# Substitutions in a nanobody against a DUF4440 protein

The target is a DUF4440 domain-containing protein from Bacteroidota.

Target sequence: MKKLILFLLLSIVCKVNAQTEKDKSQILSILDQQTKAWNNGDVSNFMKGYWESDSLMYIGKSGVTYGYNKTLENYKKNYPNKAAMGTLAFDIIKVNFIASNACFVVGKWHLTRPEKGDIGGHYTLLWKKINGEWVIVADHSS

Starting nanobody, numbered sequentially along its chain: DVQLQASGGGSVQAGGSLRLSCVASQNLDLFNVLGWYRQVPGSQRERVALIEDGKPYYAGSVEGRFTISRDNAKNSIYLQMNNLKPEDSAVYYCRAVRNSEYWGQGTQVTVSS

Predicted structure:
């Protein structure tokens, strides 16, 4: 009885840990795909990591932008060519699941821009699992 | 995972030459940026030379004296350093960028006057 209950509890913990690692891998894969899209000059594919909703929140130096389409428009305006886009790299500092369907990510970003000068900063990302897919619902980049 | 192994540093008199090498554990075509940076104690790393999407770029202080190159068959990036000056003395680090930054361990270059 006690050994069977312990075995069942250990099996449940192993399954929860496996799902958490799968979710973490998916989030990191989306971030990797975002850097690939950016580094190919493809802002539209970069945007596919974001929640396609009017409720998406992007917080930058100039304030809060609401909505996927406005965020995409701002990226195209602020990064109109390869010289401005540069080569993007991320350094992921923390991946913290706050619920089974919500994750908080802290990272650094850096643009190598040989012609315009390098820029970089930090971000915090709130992720949610919506309809089985992980998406960024809030992004605060400085 | 990406590993970068830097070598080729040493001591040389002013006016001399050295060739730095950096071997990557993966195909160089995976990286958008391949480059060399340098650092003296107490300072930030500074860019020396890089290749971004096949185009080379140089810091003004080394332009005309240094040449960055690559050999895909050997997974290697090189820095040919000619007409070396005491101001070029530093630890030289190779760098590769794809989704993240990857750095070599550094190789010391010392130029005596």
């Amino acid at each position: 009885m006690k050994k069977l209950i312990l075995f069942l509890l250990l099996s449940i913990v192993c399954k929860v840990n496996a799902q958490t690692e799968k979710d973490k891998s998916q989030i990191l894969s989306i971030l990797d795909q975002q850097t690939k899209a950016w580094n190919n000059g493809d802002v539209s594919n970069f945007m596919k990591g974001y929640w396609e909703s009017d409720s998406l929140m992007y917080i930058g130096k100039s304030g809060v932008t609401y909505g996927y389409n406005k965020t995409l428009e701002n990226y195209k305006k602020n990064y109109p060519n390869k010289a401005a886009m540069g080569t993007l790299a991320f350094d992921i500092i923390k991946v913290n699941f706050i619920a089974s369907n919500a994750c908080f990510v802290v990272g650094k970003w850096h643009l190598t821009r040989p012609e315009k000068g390098d820029i970089g900063g930090h971000y915090t990302l709130l992720w949610k699992k919506i309809n089985g897919e992980w998406v960024i619902v809030a992004d605060h980049s400085s | 995972d990406v590993q970068l192994q830097a070598s080729g540093g040493g001591s040389v008199q002013a006016g001399g030459s050295l060739r730095l090498s950096c071997v990557a554990s993966q195909n160089l075509d995976l990286f958008n940026v391949l480059g060399w940076y340098r650092q003296v104690p107490g300072s930030q790393r500074e860019r020396v030379a890089l290749i971004e999407d096949g185009k080379p770029y140089y810091a003004g202080s080394v332009e005309g004296r240094f040449t960055i190159s690559r050999d895909n068959a050997k997974n290697s990036i090189y820095l040919q350093m000619n007409n070396l000056k005491p101001e070029d003395s530093a630890v030289y680090y190779c760098r590769a960028v794809r989704n993240s930054e990857y750095w070599g361990q550094g190789t010391q270059v010392t130029v005596s006057s």

All structures and binding outcomes here are computed predictions, not measurements.

## R98→L

Is the R98→L variant a weaker or stronger partner for the target?

Result: Much weaker, by prediction. In the binder's CDR3, R98 forms a salt bridge with target D32, lies near target K36, and hydrogen-bonds through its backbone to target N39. Leucine yields no reliable docking, suggesting that the salt bridge outweighs any repulsion from K36. The starting design remains the parent sequence, the best so far, on which the next variant is built.

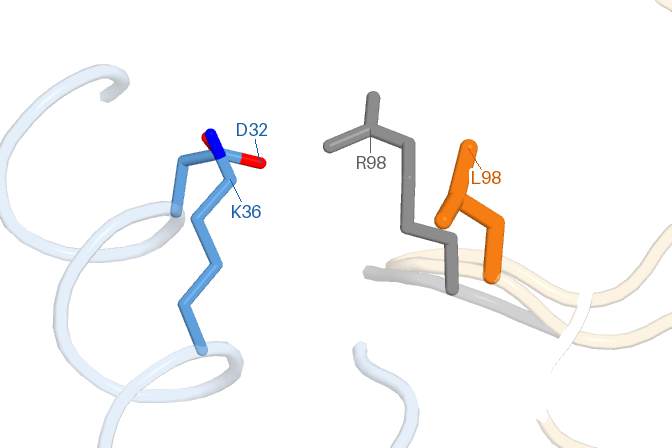
R98→L beside target D32 and K36, with the old side chain gray, the new one orange and target residues blue. Throughout, dashed lines are the polar contacts of just the one model drawn; only those that persist from model to model count as bonds in the text.

## N32→D

Would you expect N32→D to destabilise the binder–target complex?

Result: Yes, the modelled complex is greatly destabilised. Binder N32, in CDR1, rests against target N39 and T87. Aspartate is similar in size yet leaves the binder's placement uncertain, so negative charge probably suits this patch poorly.

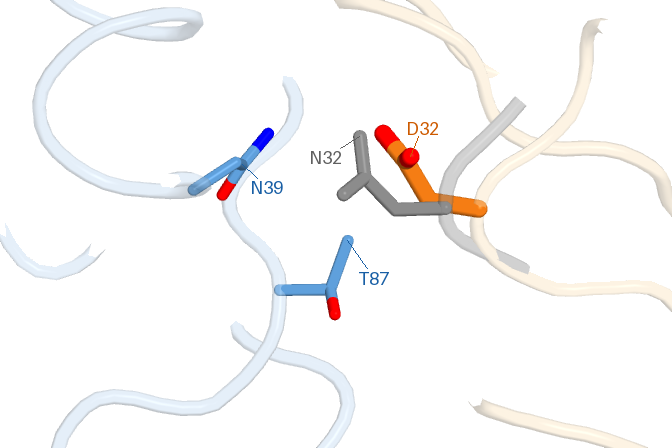
N32→D with target N39 and T87.

## N32→Y

Does binding get worse or better with N32→Y?

Result: Better, the prediction says. Tyrosine keeps the contacts with target N39 and T87, and its ring may cover them more fully. Elsewhere, binder R47 meets target P114, while binder D53 loses its salt bridge to target K82. Y32 joins the parent sequence.

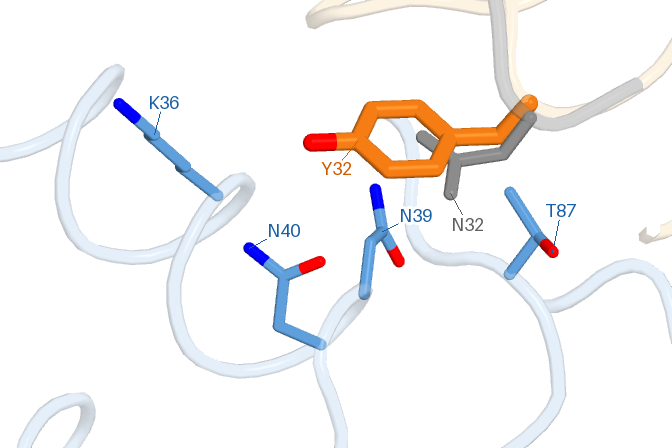
N32→Y with target K36, N39, N40 and T87.

## N99→G

Would ordering N99→G give me a better binder than I have now?

Result: No, a far worse one is predicted. Glycine preserves this CDR3 position's backbone hydrogen bond with target F90, but gives up asparagine's packing and hydrogen bond with target D32. Binder V97 also loses its packing against target T87. A more flexible loop may add to the cost.

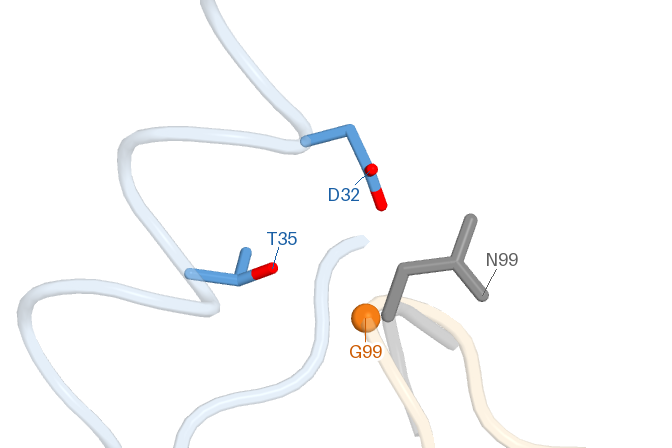
N99→G with target D32 and T35.

## Y32→R

How would you characterise the binding outcome of Y32→R?

Result: Predicted binding is severely impaired. Arginine still lies against target N39 and T87, adding hydrogen bonds to target N40 and the N39 backbone. However, it brings positive charge near target K82, and binder V97 loosens from T87. These costs seem to exceed the gains.

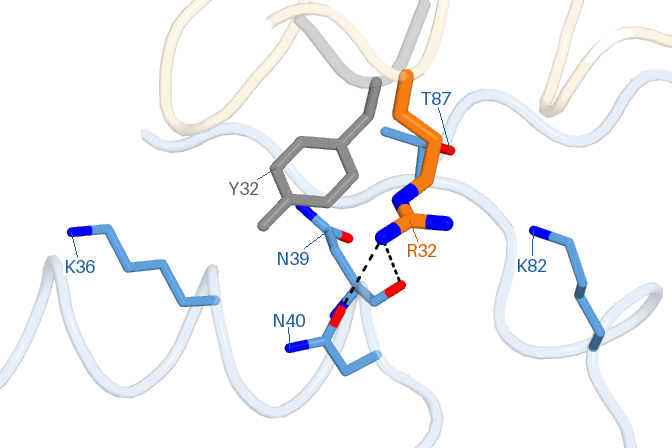
Y32→R with target K36, N39, N40, K82 and T87.

## N99→Y

Does N99→Y make this nanobody a weaker binder?

Result: Yes, much weaker in the modelling. Asparagine hydrogen-bonds to target D32 and F90, whereas tyrosine gives no convincing complex. The ring may be too bulky for this site.

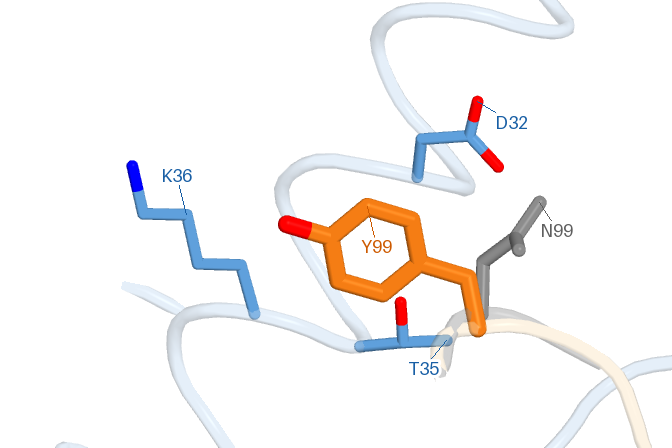
N99→Y with target D32, T35 and K36.

## N99→D

Is the N99→D variant a weaker or stronger partner?

Result: Far weaker, as computed, with no dependable binding position. Aspartate keeps asparagine's shape but would replace a hydrogen-bond donor with a negative charge beside target D32, plausibly turning attraction into repulsion.

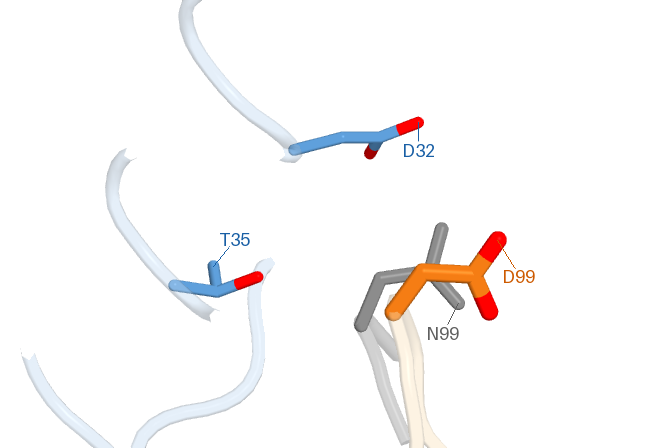
N99→D laid onto the parent sequence's pose, with target D32 and T35.

## V97→I

Would you expect V97→I to destabilise the complex?

Result: Yes, it is predicted to be less stable. Valine in CDR3 sits against target T87, while isoleucine only grazes target T87, L88, A89 and T112. Binder R95 gains a hydrogen bond to target H110, but binder R47 loses its packing on target P114. The extra bulk may shift the fit.

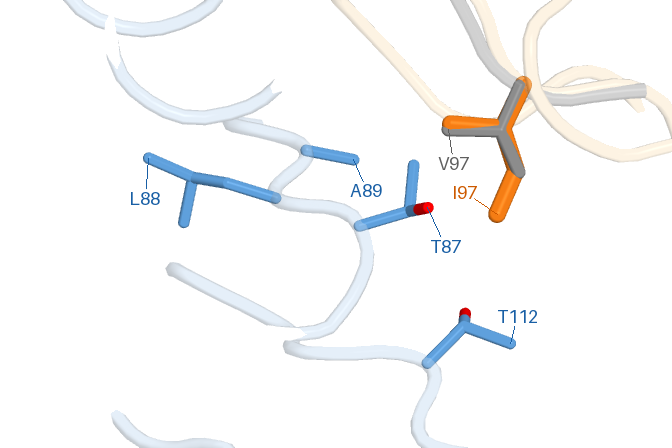
V97→I with target T87, L88, A89 and T112.

## Y32→A

Can you tell me whether binding gets worse or better with Y32→A?

Result: Much worse, by prediction. Alanine removes the ring that covers target N39 and T87, and the binder can no longer be placed reliably. A methyl group is probably too short to reach that surface.

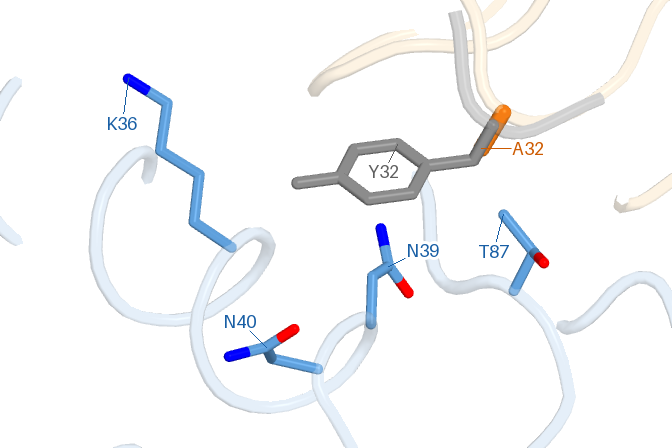
Y32→A with target K36, N39, N40 and T87.

## E52→S

Would ordering E52→S give me a better binder?

Result: Yes, a better one is expected. Glutamate in CDR2 hydrogen-bonds to target T87 and leans on target P114, while serine hardly reaches either. The contacts do not explain the gain, though serine may avoid the cost of partly burying a charge. S52 joins Y32 in the parent sequence.

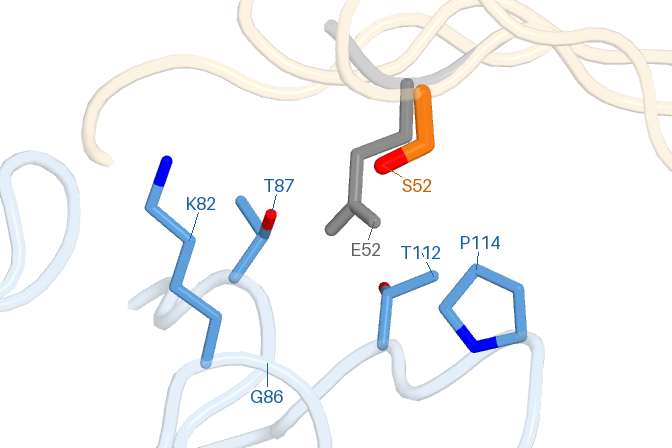
E52→S with target K82, G86, T87, T112 and P114.

## V97→A

What is the binding outcome of V97→A?

Result: Modelled binding is greatly impaired. In the current parent sequence, valine lightly touches target T87, L88, A89 and T112, whereas alanine only brushes A89. Binder S100 loses its hydrogen bond to the target F90 backbone, and new bonds from binder Y37, R47 and R95 do not compensate. Since isoleucine also falls short, valine's size appears to matter.

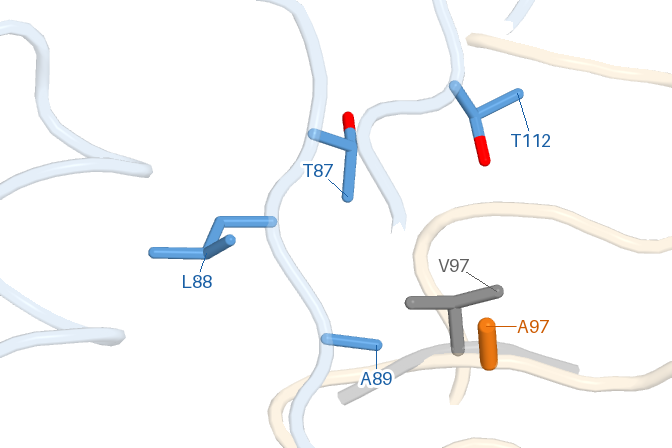
V97→A with target T87, L88, A89 and T112.

## Y32→L

Does Y32→L make this a weaker binder?

Result: Yes, it is computed to be weaker. Leucine retains the packing against target N39 and T87, and binder R95 gains a hydrogen bond to target H110. These contacts leave the decline unexplained, but a flat ring may fit better than a branched chain.

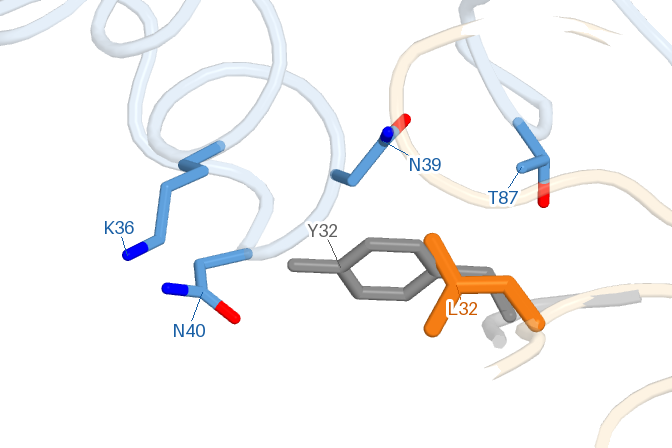
Y32→L with target K36, N39, N40 and T87.

## E101→L

Is the E101→L variant a weaker or stronger partner?

Result: Stronger, it appears from the prediction. Glutamate in CDR3 only skims target A89 and H110, while leucine settles against both. Target D118 gains a salt bridge from binder R95 and a hydrogen bond from framework Y37, and framework R47 bonds to the target R113 backbone. A nonpolar side chain seems to suit this patch and help seat its neighbours. L101 joins Y32 and S52 in the parent sequence.

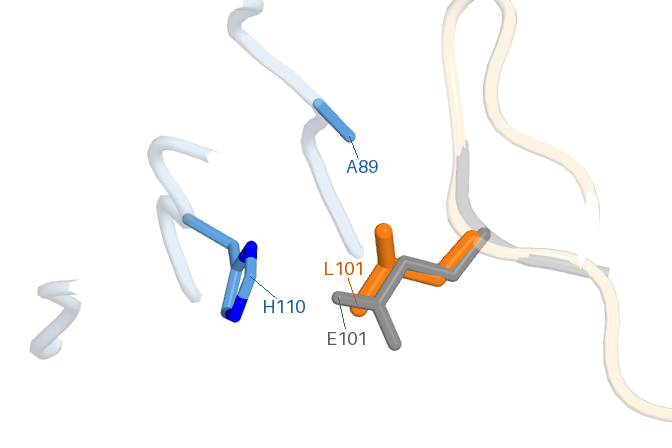
E101→L with target A89 and H110.

## Y57→N

Would you expect Y57→N to destabilise the complex?

Result: Yes, modelled stability falls. Either residue at this CDR2 position contacts target P114. With asparagine, however, binder R47 loses its packing on P114 and its hydrogen bonds to the target R113 and P114 backbones. Tyrosine may help hold this target loop against the framework.

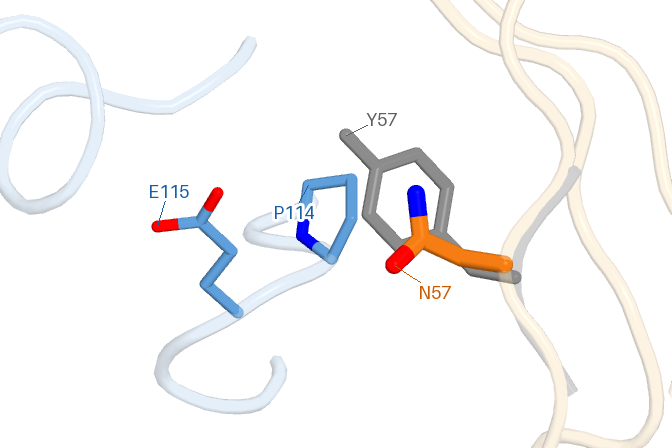
Y57→N with target P114 and E115.

## R95→S

Does binding get worse or better with R95→S?

Result: Worse, as predicted. Arginine reaches from CDR3 to form a hydrogen bond with target T112 and a salt bridge with target D118. Serine, short and neutral, makes no lasting contact, and binder L101 no longer packs against target A89. Both reach and charge probably count.

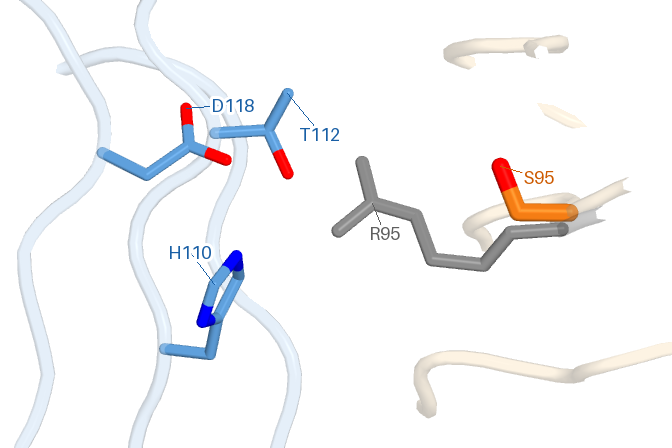
R95→S with target H110, T112 and D118.

## S100→R

Would ordering S100→R give me a better binder?

Result: No, a roughly equivalent one is expected. This CDR3 position trades its hydrogen bond to the target F90 backbone for glancing contacts with target A89, F90, D91 and I92. That bond seems replaceable, but the parent sequence keeps S100.

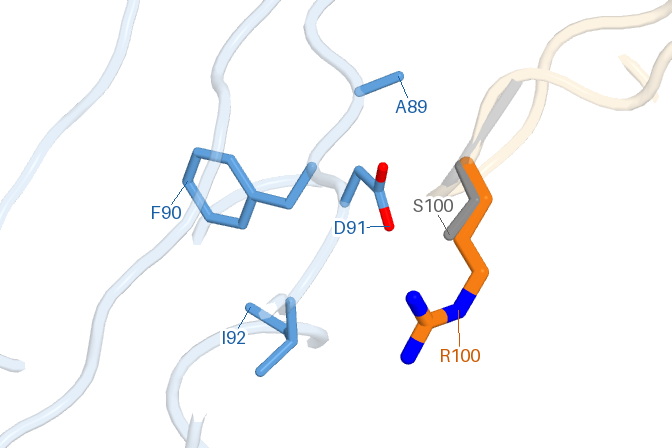
S100→R with target A89, F90, D91 and I92.

## L101→G

How would you characterise the binding outcome of L101→G?

Result: Computed binding is severely impaired. Glycine makes a backbone hydrogen bond to target D91 but gives up the packing against target A89 and H110. Binder R95 loses its bonds to target T112 and D118, although binder L50 now meets T112. Together with R95→S, this suggests that binder L101 and R95 support each other.

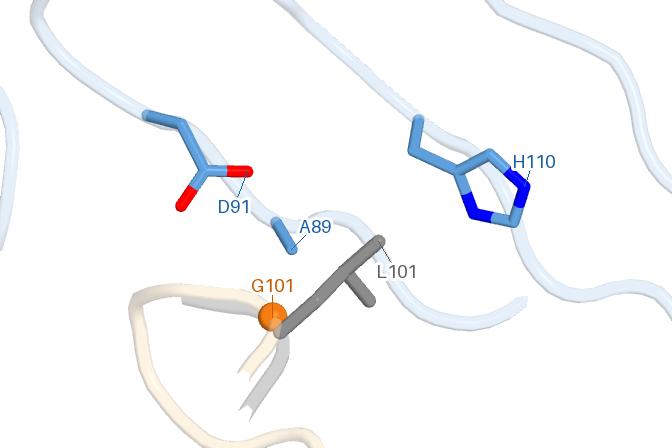
L101→G with target A89, D91 and H110.

## L50→Y

Does L50→Y make this a weaker binder?

Result: Yes, far weaker by prediction. Tyrosine in CDR2 keeps leucine's contact with target P114 and adds target T112. Yet binder R47 loses its packing on P114, its hydrogen bond to the target R113 backbone and its salt bridge with target D118. The larger ring may crowd R47 out.

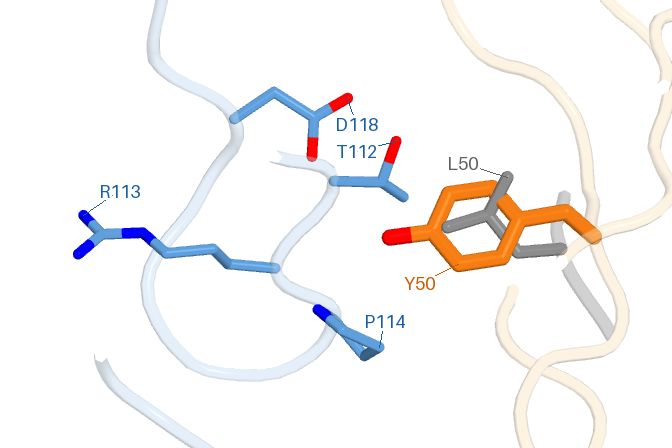
L50→Y with target T112, R113, P114 and D118.

## What does this target want from a binder?

The best design carries N32→Y, E52→S and E101→L. It is predicted to bind far better than the start, with a confidently modelled interface.

Final sequence: DVQLQASGGGSVQAGGSLRLSCVASQNLDLFYVLGWYRQVPGSQRERVALISDGKPYYAGSVEGRFTISRDNAKNSIYLQMNNLKPEDSAVYYCRAVRNSLYWGQGTQVTVSS

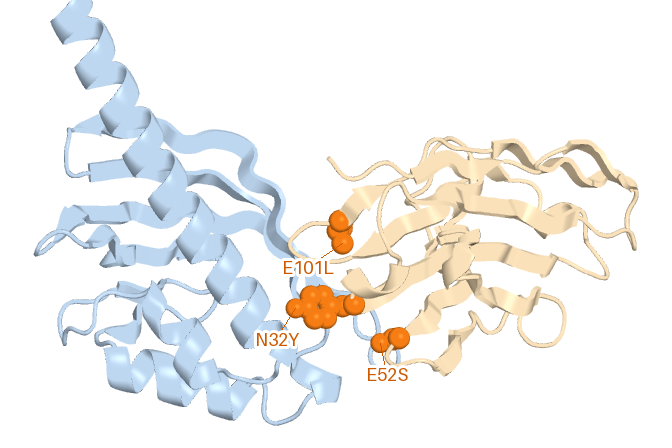
The final complex, with the target pale blue, the binder pale orange and the side chains from N32→Y, E52→S and E101→L as orange spheres.

The predictions favor well-fitted packing from the binder: tyrosine at 32 against target N39 and T87, valine at 97 against target T87, and leucine at 101 against target A89 and H110. Around target P114, they favor binder L50 and Y57, with small, neutral serine preferred to glutamate at 52.

The favored polar contacts join binder N99 to target D32 and F90, and binder R95, R47 and Y37 to the target stretch from T112 to D118. Arginine is preferred to leucine at binder position 98, while 100 accepts serine or arginine.

The predictions argue against aspartate, arginine, alanine or leucine at binder position 32, and against glycine, tyrosine or aspartate at 99. They also disfavor resizing 97, shortening 57, 95 or 101, and enlarging 50. A new contact is no guarantee of better predicted binding, especially when neighbouring residues lose theirs.